# Editing a nanobody against an XRE-family helix-turn-helix domain

The target was the helix-turn-helix domain of an XRE-family DNA-binding transcriptional regulator from Staphylococcaceae, and the binder was a 113-residue nanobody. All structures and binding changes described here were computed, and none was measured in the lab. Residues are numbered sequentially along each chain, not by an antibody scheme.

Target sequence: MESFSNSKLKSNLSIILYHFRIEYNLTRKAMASILSISLNALTSIENGKSTPTLETLYKYALNFDTTISKIIERAENYE

Starting nanobody: DVQLQASGGGSVQAGGSLRLSCVASQNIDSFTLLGWYRQVPGSQRERVALIIGGNIMYAGSVEGRFTISRDNAKNSIYLQMNNLKPEDSAVYYCRAVGDDPYWGQGTQVTVSS

The predicted pose of the binder on its target:
Amino acid sequence: MESFSNSKLKSNLSIILYHFRIEYNLTRKAMASILSISLNALTSIENGKSTPTLETLYKYALNFDTTISKIIERAENYE
Amino acid sequence: DVQLQASGGGSVQAGGSLRLSCVASQNIDSFTLLGWYRQVPGSQRERVALIIGGNIMYAGSVEGRFTISRDNAKNSIYLQMNNLKPEDSAVYYCRAVGDDPYWGQGTQVTVSS
Repeated sequence: MESFSNSKLKSNLSIILYHFRIEYNLTRKAMASILSISLNALTSIENGKSTPTLETLYKYALNFDTTISKIIERAENYE
Repeated sequence: DVQLQASGGGSVQAGGSLRLSCVASQNIDSFTLLGWYRQVPGSQRERVALIIGGNIMYAGSVEGRFTISRDNAKNSIYLQMNNLKPEDSAVYYCRAVGDDPYWGQGTQVTVSS
């Protein structure tokens, strides 16, 4: 797994979290409200411009049927 | 501001049933998340049963025992709780999220063994 990088992980997280929101038929505004984060923060995460904090990932786990470990596993194994 | 009034809590023996109700002060059609969370002292609120974007999701610990439903005409959501266990004891809060998030005041559920 020599070619997996931090920038690839960041990109994969953005893709995984984008599809997670779409699977629930949610707008970015609605998802940001559910997670109690700003719309700008969510947009930056889903566009791959910022890495979600552990606190942000925990908010996904608190509100949805997922865990921080499942999100990270999916991001590490994407493509 | 949206107000959410939860009711239906109480004390019940293990194996029993309770039905929680939550009435919103406005039409609930526009909320993208409606449902129930619960909290025991010293822990964060955890999801129990949610309706999100038309999909229903249950915590694994309650699946098959609890049923969430809604009645848009009465601006209400419900949680039917069957086969209750002592670990279900908590304060139950209803939640609605549209443009802004809202919480109800909570209703205590106590299940004795």

The starting design sat on the target with all three CDR loops and part of its framework. In CDR1, Thr32 and Leu33 rested on the target's helical residues Ala30 and Ile34, respectively. In CDR2, Ile52 lay against target Tyr24, Leu26 and Phe64, and Met57 against Tyr24, Phe64 and Asp65.

In CDR3, Arg95 hydrogen-bonded to target Asn63 and the backbone of Ile34, Val97 covered Ser33 and Ile34, and Asp99 formed a salt bridge with Lys29 and a backbone hydrogen bond to Ser33. From the framework, Tyr37 hydrogen-bonded to target Asn63, while Arg47 bonded to the backbone of Phe64 and paired with Asp65.

Each variant was made from, and compared with, the parent sequence, meaning the best design up to that point. Edited residues always belong to the nanobody.

## 1. Val97 to Ile

With Val97 changed to Ile in CDR3, predicted binding was weaker. Valine had fitted against target Ser33 and Ile34, whereas the variant could not be placed with confidence. Isoleucine adds just one carbon, so space here may be tight. The parent sequence stayed.

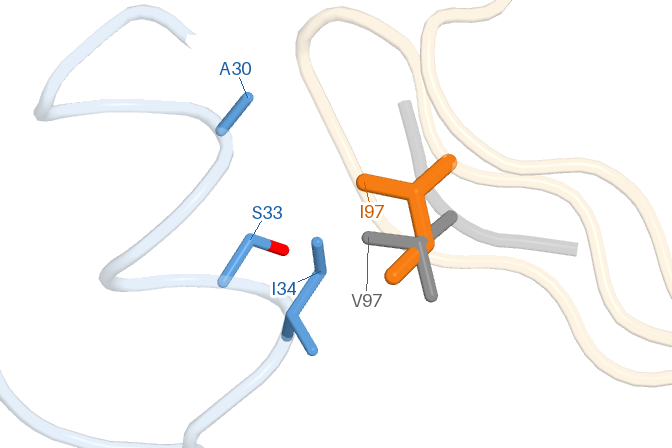
Val97 to Ile near target Ala30, Ser33 and Ile34, with the old side chain gray, the new one orange and target residues blue. In every panel, a dashed line is a polar contact in that particular model; the text follows the consensus of the predictions, so the two can differ.

## 2. Pro101 to Ser

Editing Pro101 to Ser in CDR3 was predicted to stabilize the complex. Both residues only grazed target Ser33, so local contacts do not explain the gain. Elsewhere, framework Gln44 came to rest on target Leu62; perhaps releasing proline's backbone constraint let the nanobody settle differently. Ser101 was carried forward.

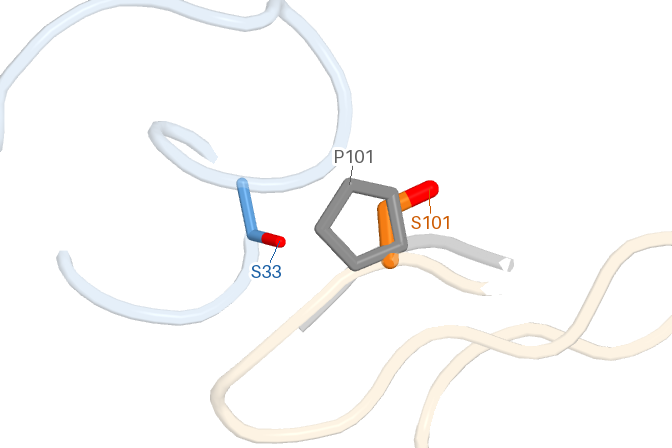
Pro101 to Ser beside target Ser33.

## 3. Asn55 to Asp and Val97 to Ile

Combining Asn55 to Asp in CDR2 with Val97 to Ile made predicted binding much weaker. Asn55 had no lasting target contact, Val97 had covered target Ser33 and Ile34, and the variant had no reliable binding geometry. Ile97 had already done harm alone, but the share due to the new negative charge is unknown. Neither edit was kept.

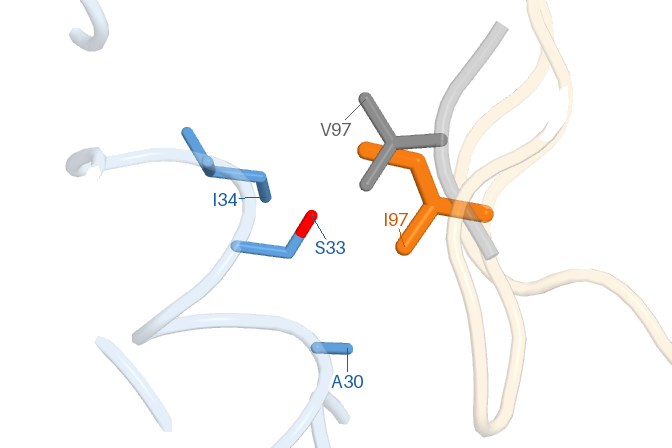
Val97 to Ile with target Ala30, Ser33 and Ile34.

## 4. Leu33 to Trp and Asp99 to Asn

The variant with Leu33 to Trp and Asp99 to Asn underperformed in silico and was discarded. Leu33 had leaned on target Ile34, and Asp99 had paired with target Lys29. The new arrangement was uncertain. Tryptophan's bulk or the loss of aspartate's charge could each be responsible.

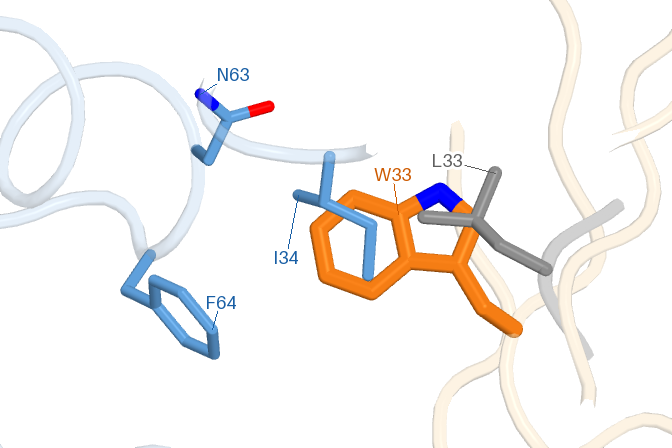
Leu33 to Trp with target Ile34, Asn63 and Phe64.

## 5. Leu33 to Val and Arg95 to Phe

Leu33 to Val together with Arg95 to Phe was predicted to destabilize the complex. The shorter Val33 only brushed target Leu26 and Ile34. Phe95 lay against target Ser33 and Ile34, but could not reproduce arginine's hydrogen bonds to their backbones or to Asn63.

The nanobody also shifted: Val97 moved from target Ile34 to Ala30, Thr32 left Ala30, and Arg47 traded its bond to the Phe64 backbone for one to the Asn63 backbone. The new contacts apparently did not compensate, and both edits were dropped.

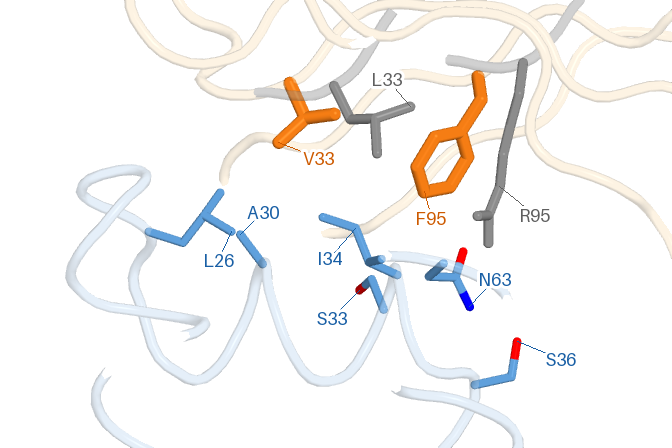
Arg95 to Phe and Leu33 to Val among target Leu26, Ala30, Ser33, Ile34, Ser36 and Asn63.

## 6. Asn55 to Arg and Met57 to Lys

Predicted binding was weaker after Asn55 to Arg and Met57 to Lys, both in CDR2. Met57 had rested on target Phe64, while Asn55 made no steady contact. No dependable placement emerged. A charged lysine may suit that aromatic surface poorly, though the edits were not separated. The parent sequence was retained.

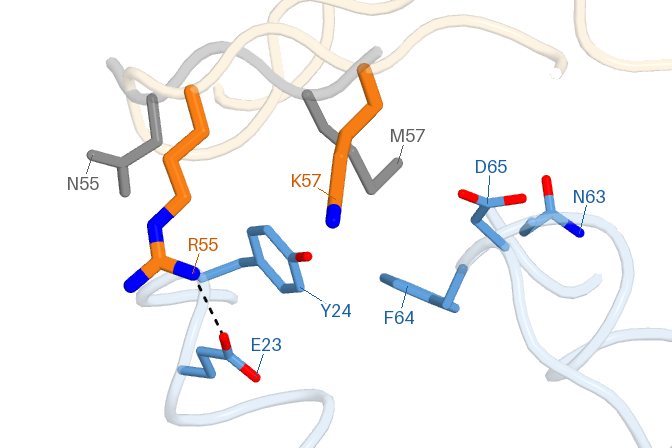
Met57 to Lys and Asn55 to Arg near target Glu23, Tyr24, Asn63, Phe64 and Asp65.

## 7. Asp99 to Tyr

Asp99 to Tyr underperformed by a wide margin in silico and was rejected. Aspartate had lain against target Lys29 in a salt bridge, which a large neutral ring cannot form. With the variant's position unresolved, either lost charge or added bulk could be the cause.

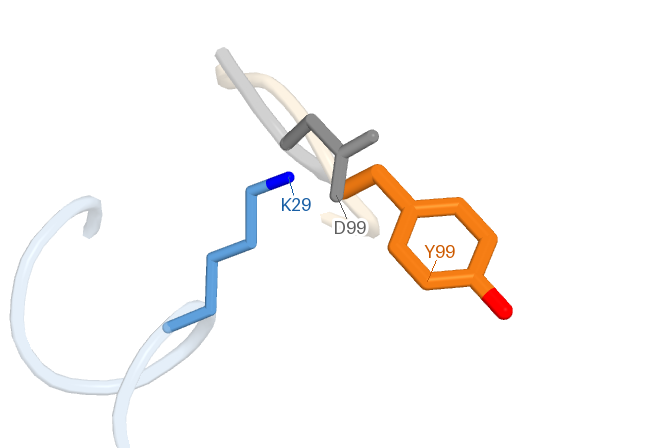
Asp99 to Tyr beside target Lys29.

## 8. Leu33 to Ile

Changing Leu33 to Ile in CDR1 left predicted binding far weaker. Leucine had packed against target Ile34, but its isomer gave no trustworthy complex. Isoleucine branches closer to the backbone, which suggests that shape matters here as well as hydrophobicity. Leu33 stayed.

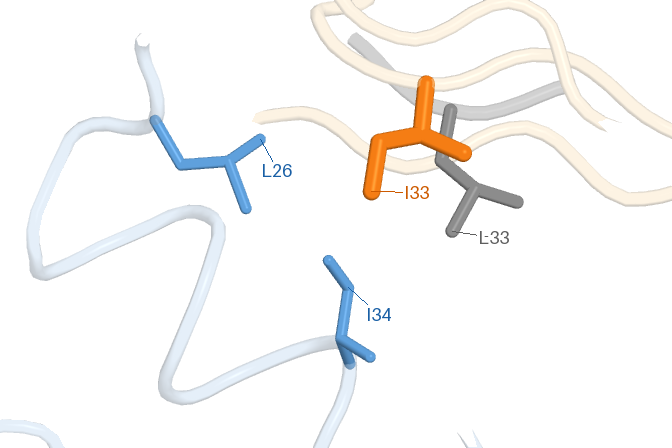
Leu33 to Ile with target Leu26 and Ile34.

## 9. Leu50 to Met and Asn55 to Asp

The CDR2 pair Leu50 to Met and Asn55 to Asp was predicted to destabilize the complex severely and was not kept. Leu50 had only skimmed target Asn63, and Asn55 had no stable partner. The variant could not be positioned reliably, and these sparse contacts do not explain the loss.

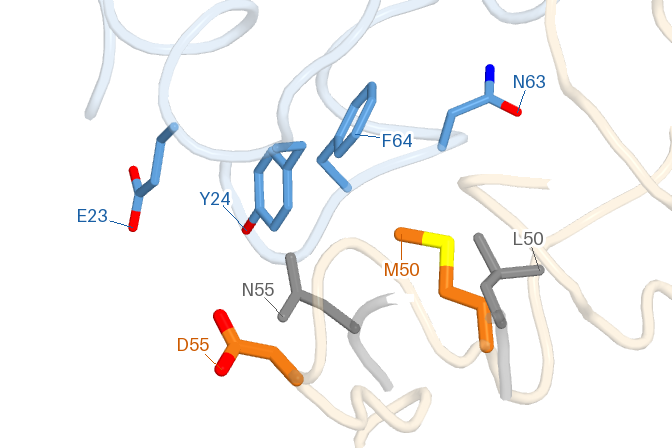
Leu50 to Met and Asn55 to Asp near target Glu23, Tyr24, Asn63 and Phe64.

## 10. Gly53 to Asn

With Gly53 changed to Asn in CDR2, the variant outperformed the parent sequence in silico. Glycine had scarcely reached target Tyr24, whereas asparagine hydrogen-bonded to the backbone of Tyr24 and Asn25, where a helix gives way to a loop. Helix ends often expose backbone groups that an amide can satisfy. These bonds seemingly outweighed the loss of Thr32's contact with target Ala30, and Asn53 was carried forward.

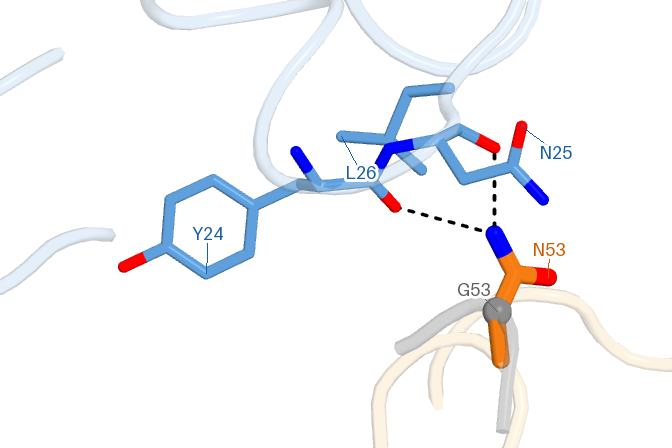
Gly53 to Asn with target Tyr24, Asn25 and Leu26.

## 11. Leu50 to Tyr

Predicted binding was much weaker with Leu50 to Tyr, so the edit was dropped. Leucine had made only glancing contact with target Asn63, and the variant's placement was uncertain. A light contact evidently need not mean room for a ring.

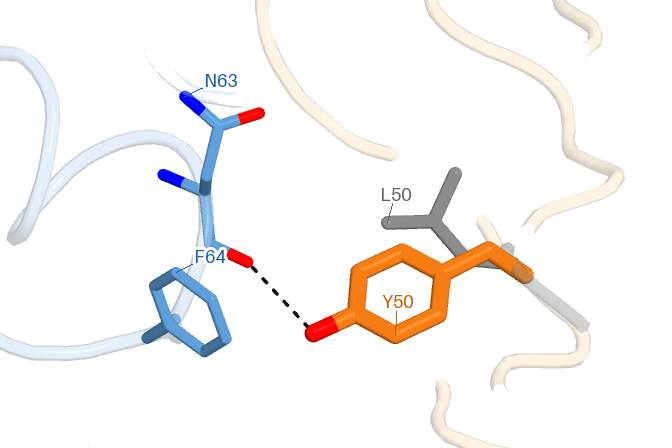
Leu50 to Tyr near target Asn63 and Phe64.

## 12. Val97 to Met

Val97 to Met was predicted to destabilize the complex greatly. Valine's fit on target Ser33 and Ile34 gave way to a poorly defined complex. Like isoleucine, methionine is larger than valine, supporting the idea that this helix face suits a compact side chain. Val97 remained.

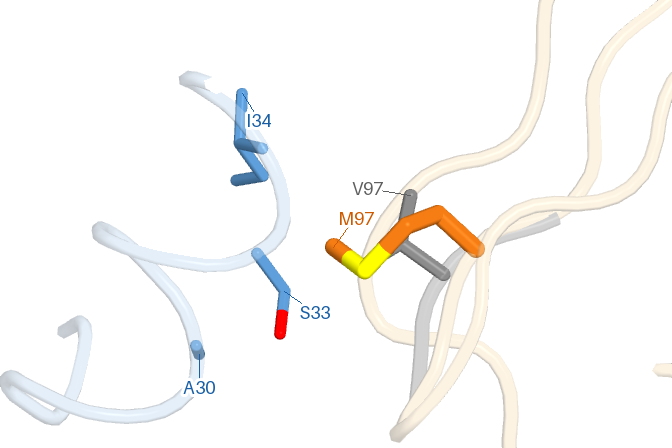
Val97 to Met with target Ala30, Ser33 and Ile34.

## 13. Arg95 to Tyr and Asp99 to Thr

Arg95 to Tyr with Asp99 to Thr underperformed badly in silico. Arg95 had bonded to target Asn63 and the backbone of Ser33 and Ile34. In this parent sequence, Asp99 lay against target Lys29 and bonded through its backbone to Ser33. Removing both CDR3 charges left no credible docking, and neither edit can be singled out. Both were discarded.

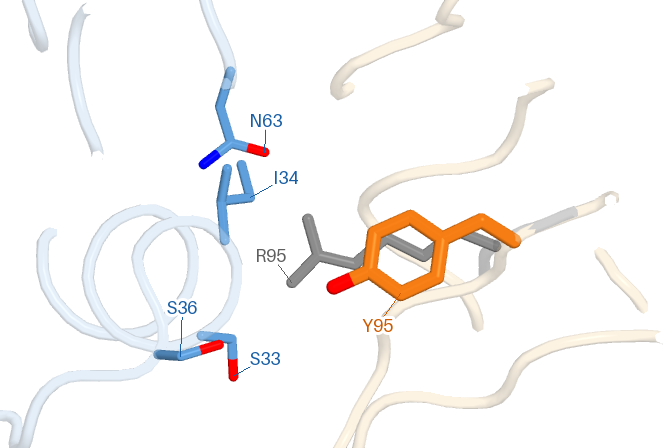
Arg95 to Tyr among target Ser33, Ile34, Ser36 and Asn63.

## 14. Leu50 to Phe

Leu50 to Phe gave far weaker predicted binding and was rejected. Phenylalanine pressed against target Asn63, which leucine had hardly reached, so more contact did not help. The ring may have crowded a polar residue that partners the nanobody's Tyr37 and Arg95, an inference that also fits the tyrosine result.

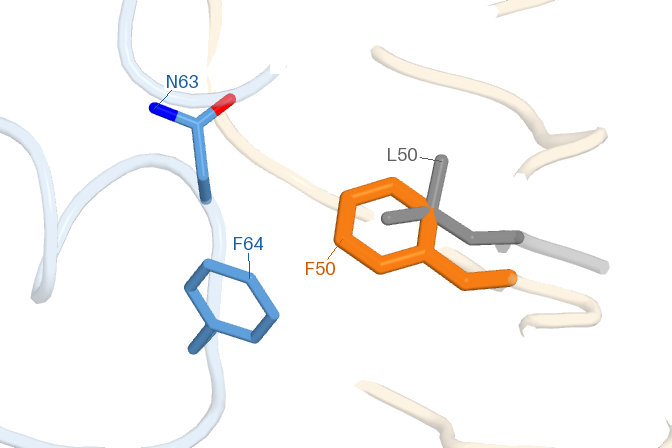
Leu50 to Phe near target Asn63 and Phe64.

## 15. Ile52 to Leu and Gly98 to Asn

Ile52 to Leu in CDR2 with Gly98 to Asn in CDR3 left predicted binding about the same. Leu52 kept target Tyr24 and Phe64 but lost Leu26. Gly98 had brushed target Ser33, and Asn98 lightly touched Ala30 too. Arg47 lost a hydrogen bond to the target's Ala61 backbone, and Val97 came off Ser33. The pair seemed tolerated, but the parent sequence stayed.

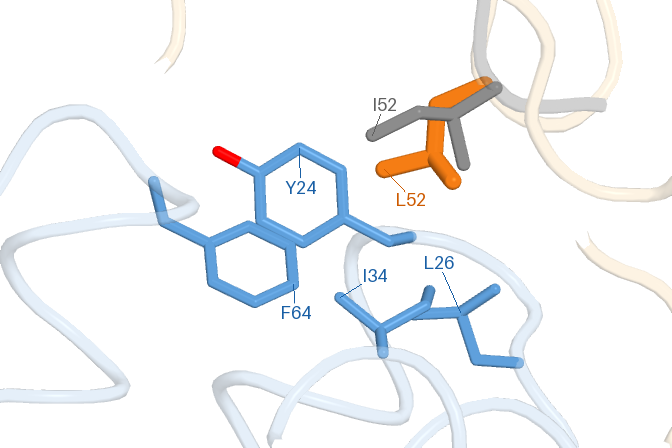
Ile52 to Leu with target Tyr24, Leu26, Ile34 and Phe64.

## 16. Asp100 to Ser

Asp100 to Ser performed on a par with the parent sequence in silico. Either CDR3 residue merely grazed target Ser33, although Thr32 regained its contact with target Ala30. The charge at position 100 appeared dispensable, but the edit was not adopted.

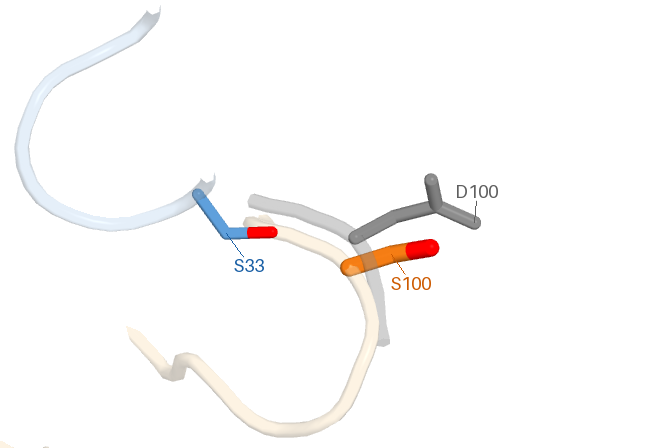
Asp100 to Ser beside target Ser33.

## 17. Asn55 to Arg and Met57 to Ile

Predicted binding was stronger with Asn55 to Arg and Met57 to Ile. Unlike asparagine, Arg55 reached target Tyr24, whose ring offers a flat surface for a long side chain. Ile57 kept methionine's contact with target Phe64 while giving up Tyr24.

Arg55 had fared worse alongside Lys57, which hints that position 57 should stay hydrophobic, although that earlier variant also lacked Asn53. Neither edit can take sole credit, and both were carried forward.

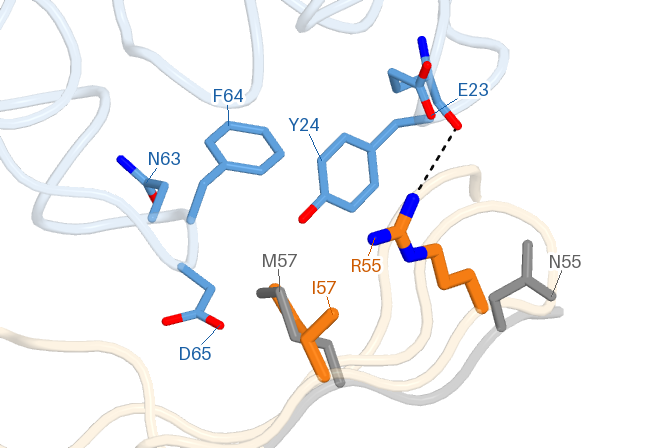
Met57 to Ile and Asn55 to Arg near target Glu23, Tyr24, Asn63, Phe64 and Asp65.

## 18. Arg95 to Glu

Reversing a charge with Arg95 to Glu was predicted to destabilize the complex sharply. Arginine had lain along target Ile34, bonding to Asn63 and the backbone of Ser33 and Ile34. No convincing placement was found with glutamate, which is shorter and cannot donate hydrogen bonds to backbone carbonyls. Arg95 was retained.

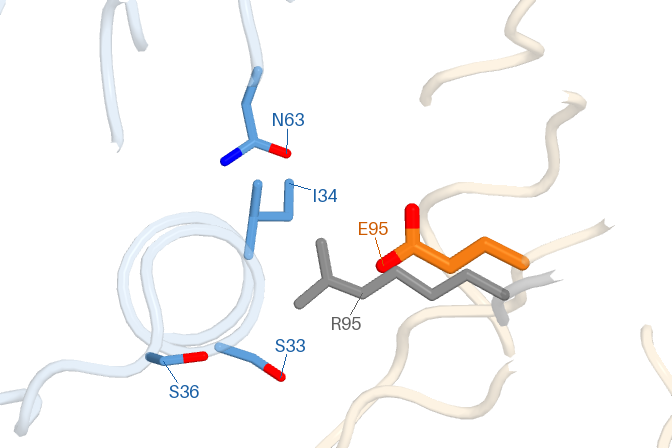
Arg95 to Glu among target Ser33, Ile34, Ser36 and Asn63.

## 19. Arg55 to His

Arg55 to His made little difference to predicted binding. Histidine rested on target Tyr24 as arginine had, though framework Gln44 lost contact with target Tyr58. Covering the ring may matter more than a full positive charge. The parent sequence was kept.

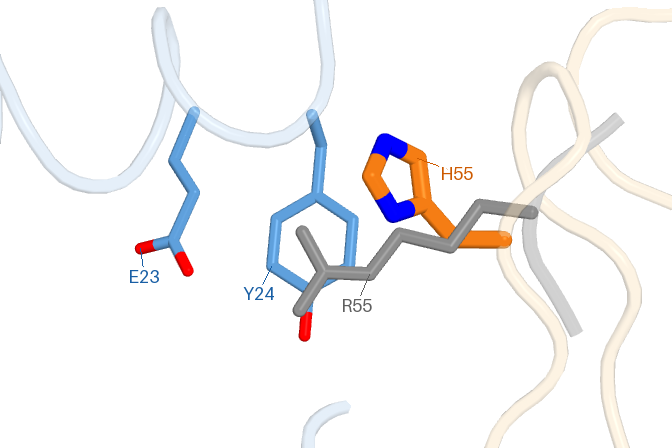
Arg55 to His with target Glu23 and Tyr24.

## What this target wants from a binder

The best design carried Gly53 to Asn, Asn55 to Arg, Met57 to Ile and Pro101 to Ser. It far outperformed the starting design in silico, although its interface was predicted with only moderate confidence.

Final nanobody: DVQLQASGGGSVQAGGSLRLSCVASQNIDSFTLLGWYRQVPGSQRERVALIINGRIIYAGSVEGRFTISRDNAKNSIYLQMNNLKPEDSAVYYCRAVGDDSYWGQGTQVTVSS

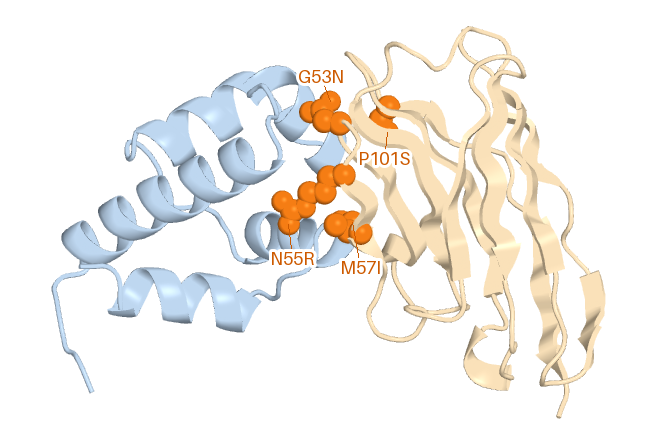
The whole final complex, with the target pale blue, the nanobody pale orange and side chains that differ from the start as orange spheres.

On the target helix bearing Lys29, Ser33 and Ile34, the predictions favored the nanobody's original residues: leucine at 33 and compact valine at 97 for packing, arginine at 95 to donate hydrogen bonds and reach Asn63, and aspartate at 99 beside Lys29. Framework Tyr37, Gln44 and Arg47 engaged the target between Tyr58 and Asp65, but were never edited.

Around target Tyr24 and Phe64, the predictions favored aliphatic side chains at nanobody positions 52 and 57, asparagine at 53 to bond with the target backbone, and arginine or histidine at 55 to cover Tyr24. Serine was preferred over proline at 101, despite little direct contact.

The predictions argued against aromatic rings at 50, larger residues at 97, even an isomer swap at 33, and replacing Arg95 or Asp99. Asp55 and Lys57 are also suspect, though each appeared only alongside another edit.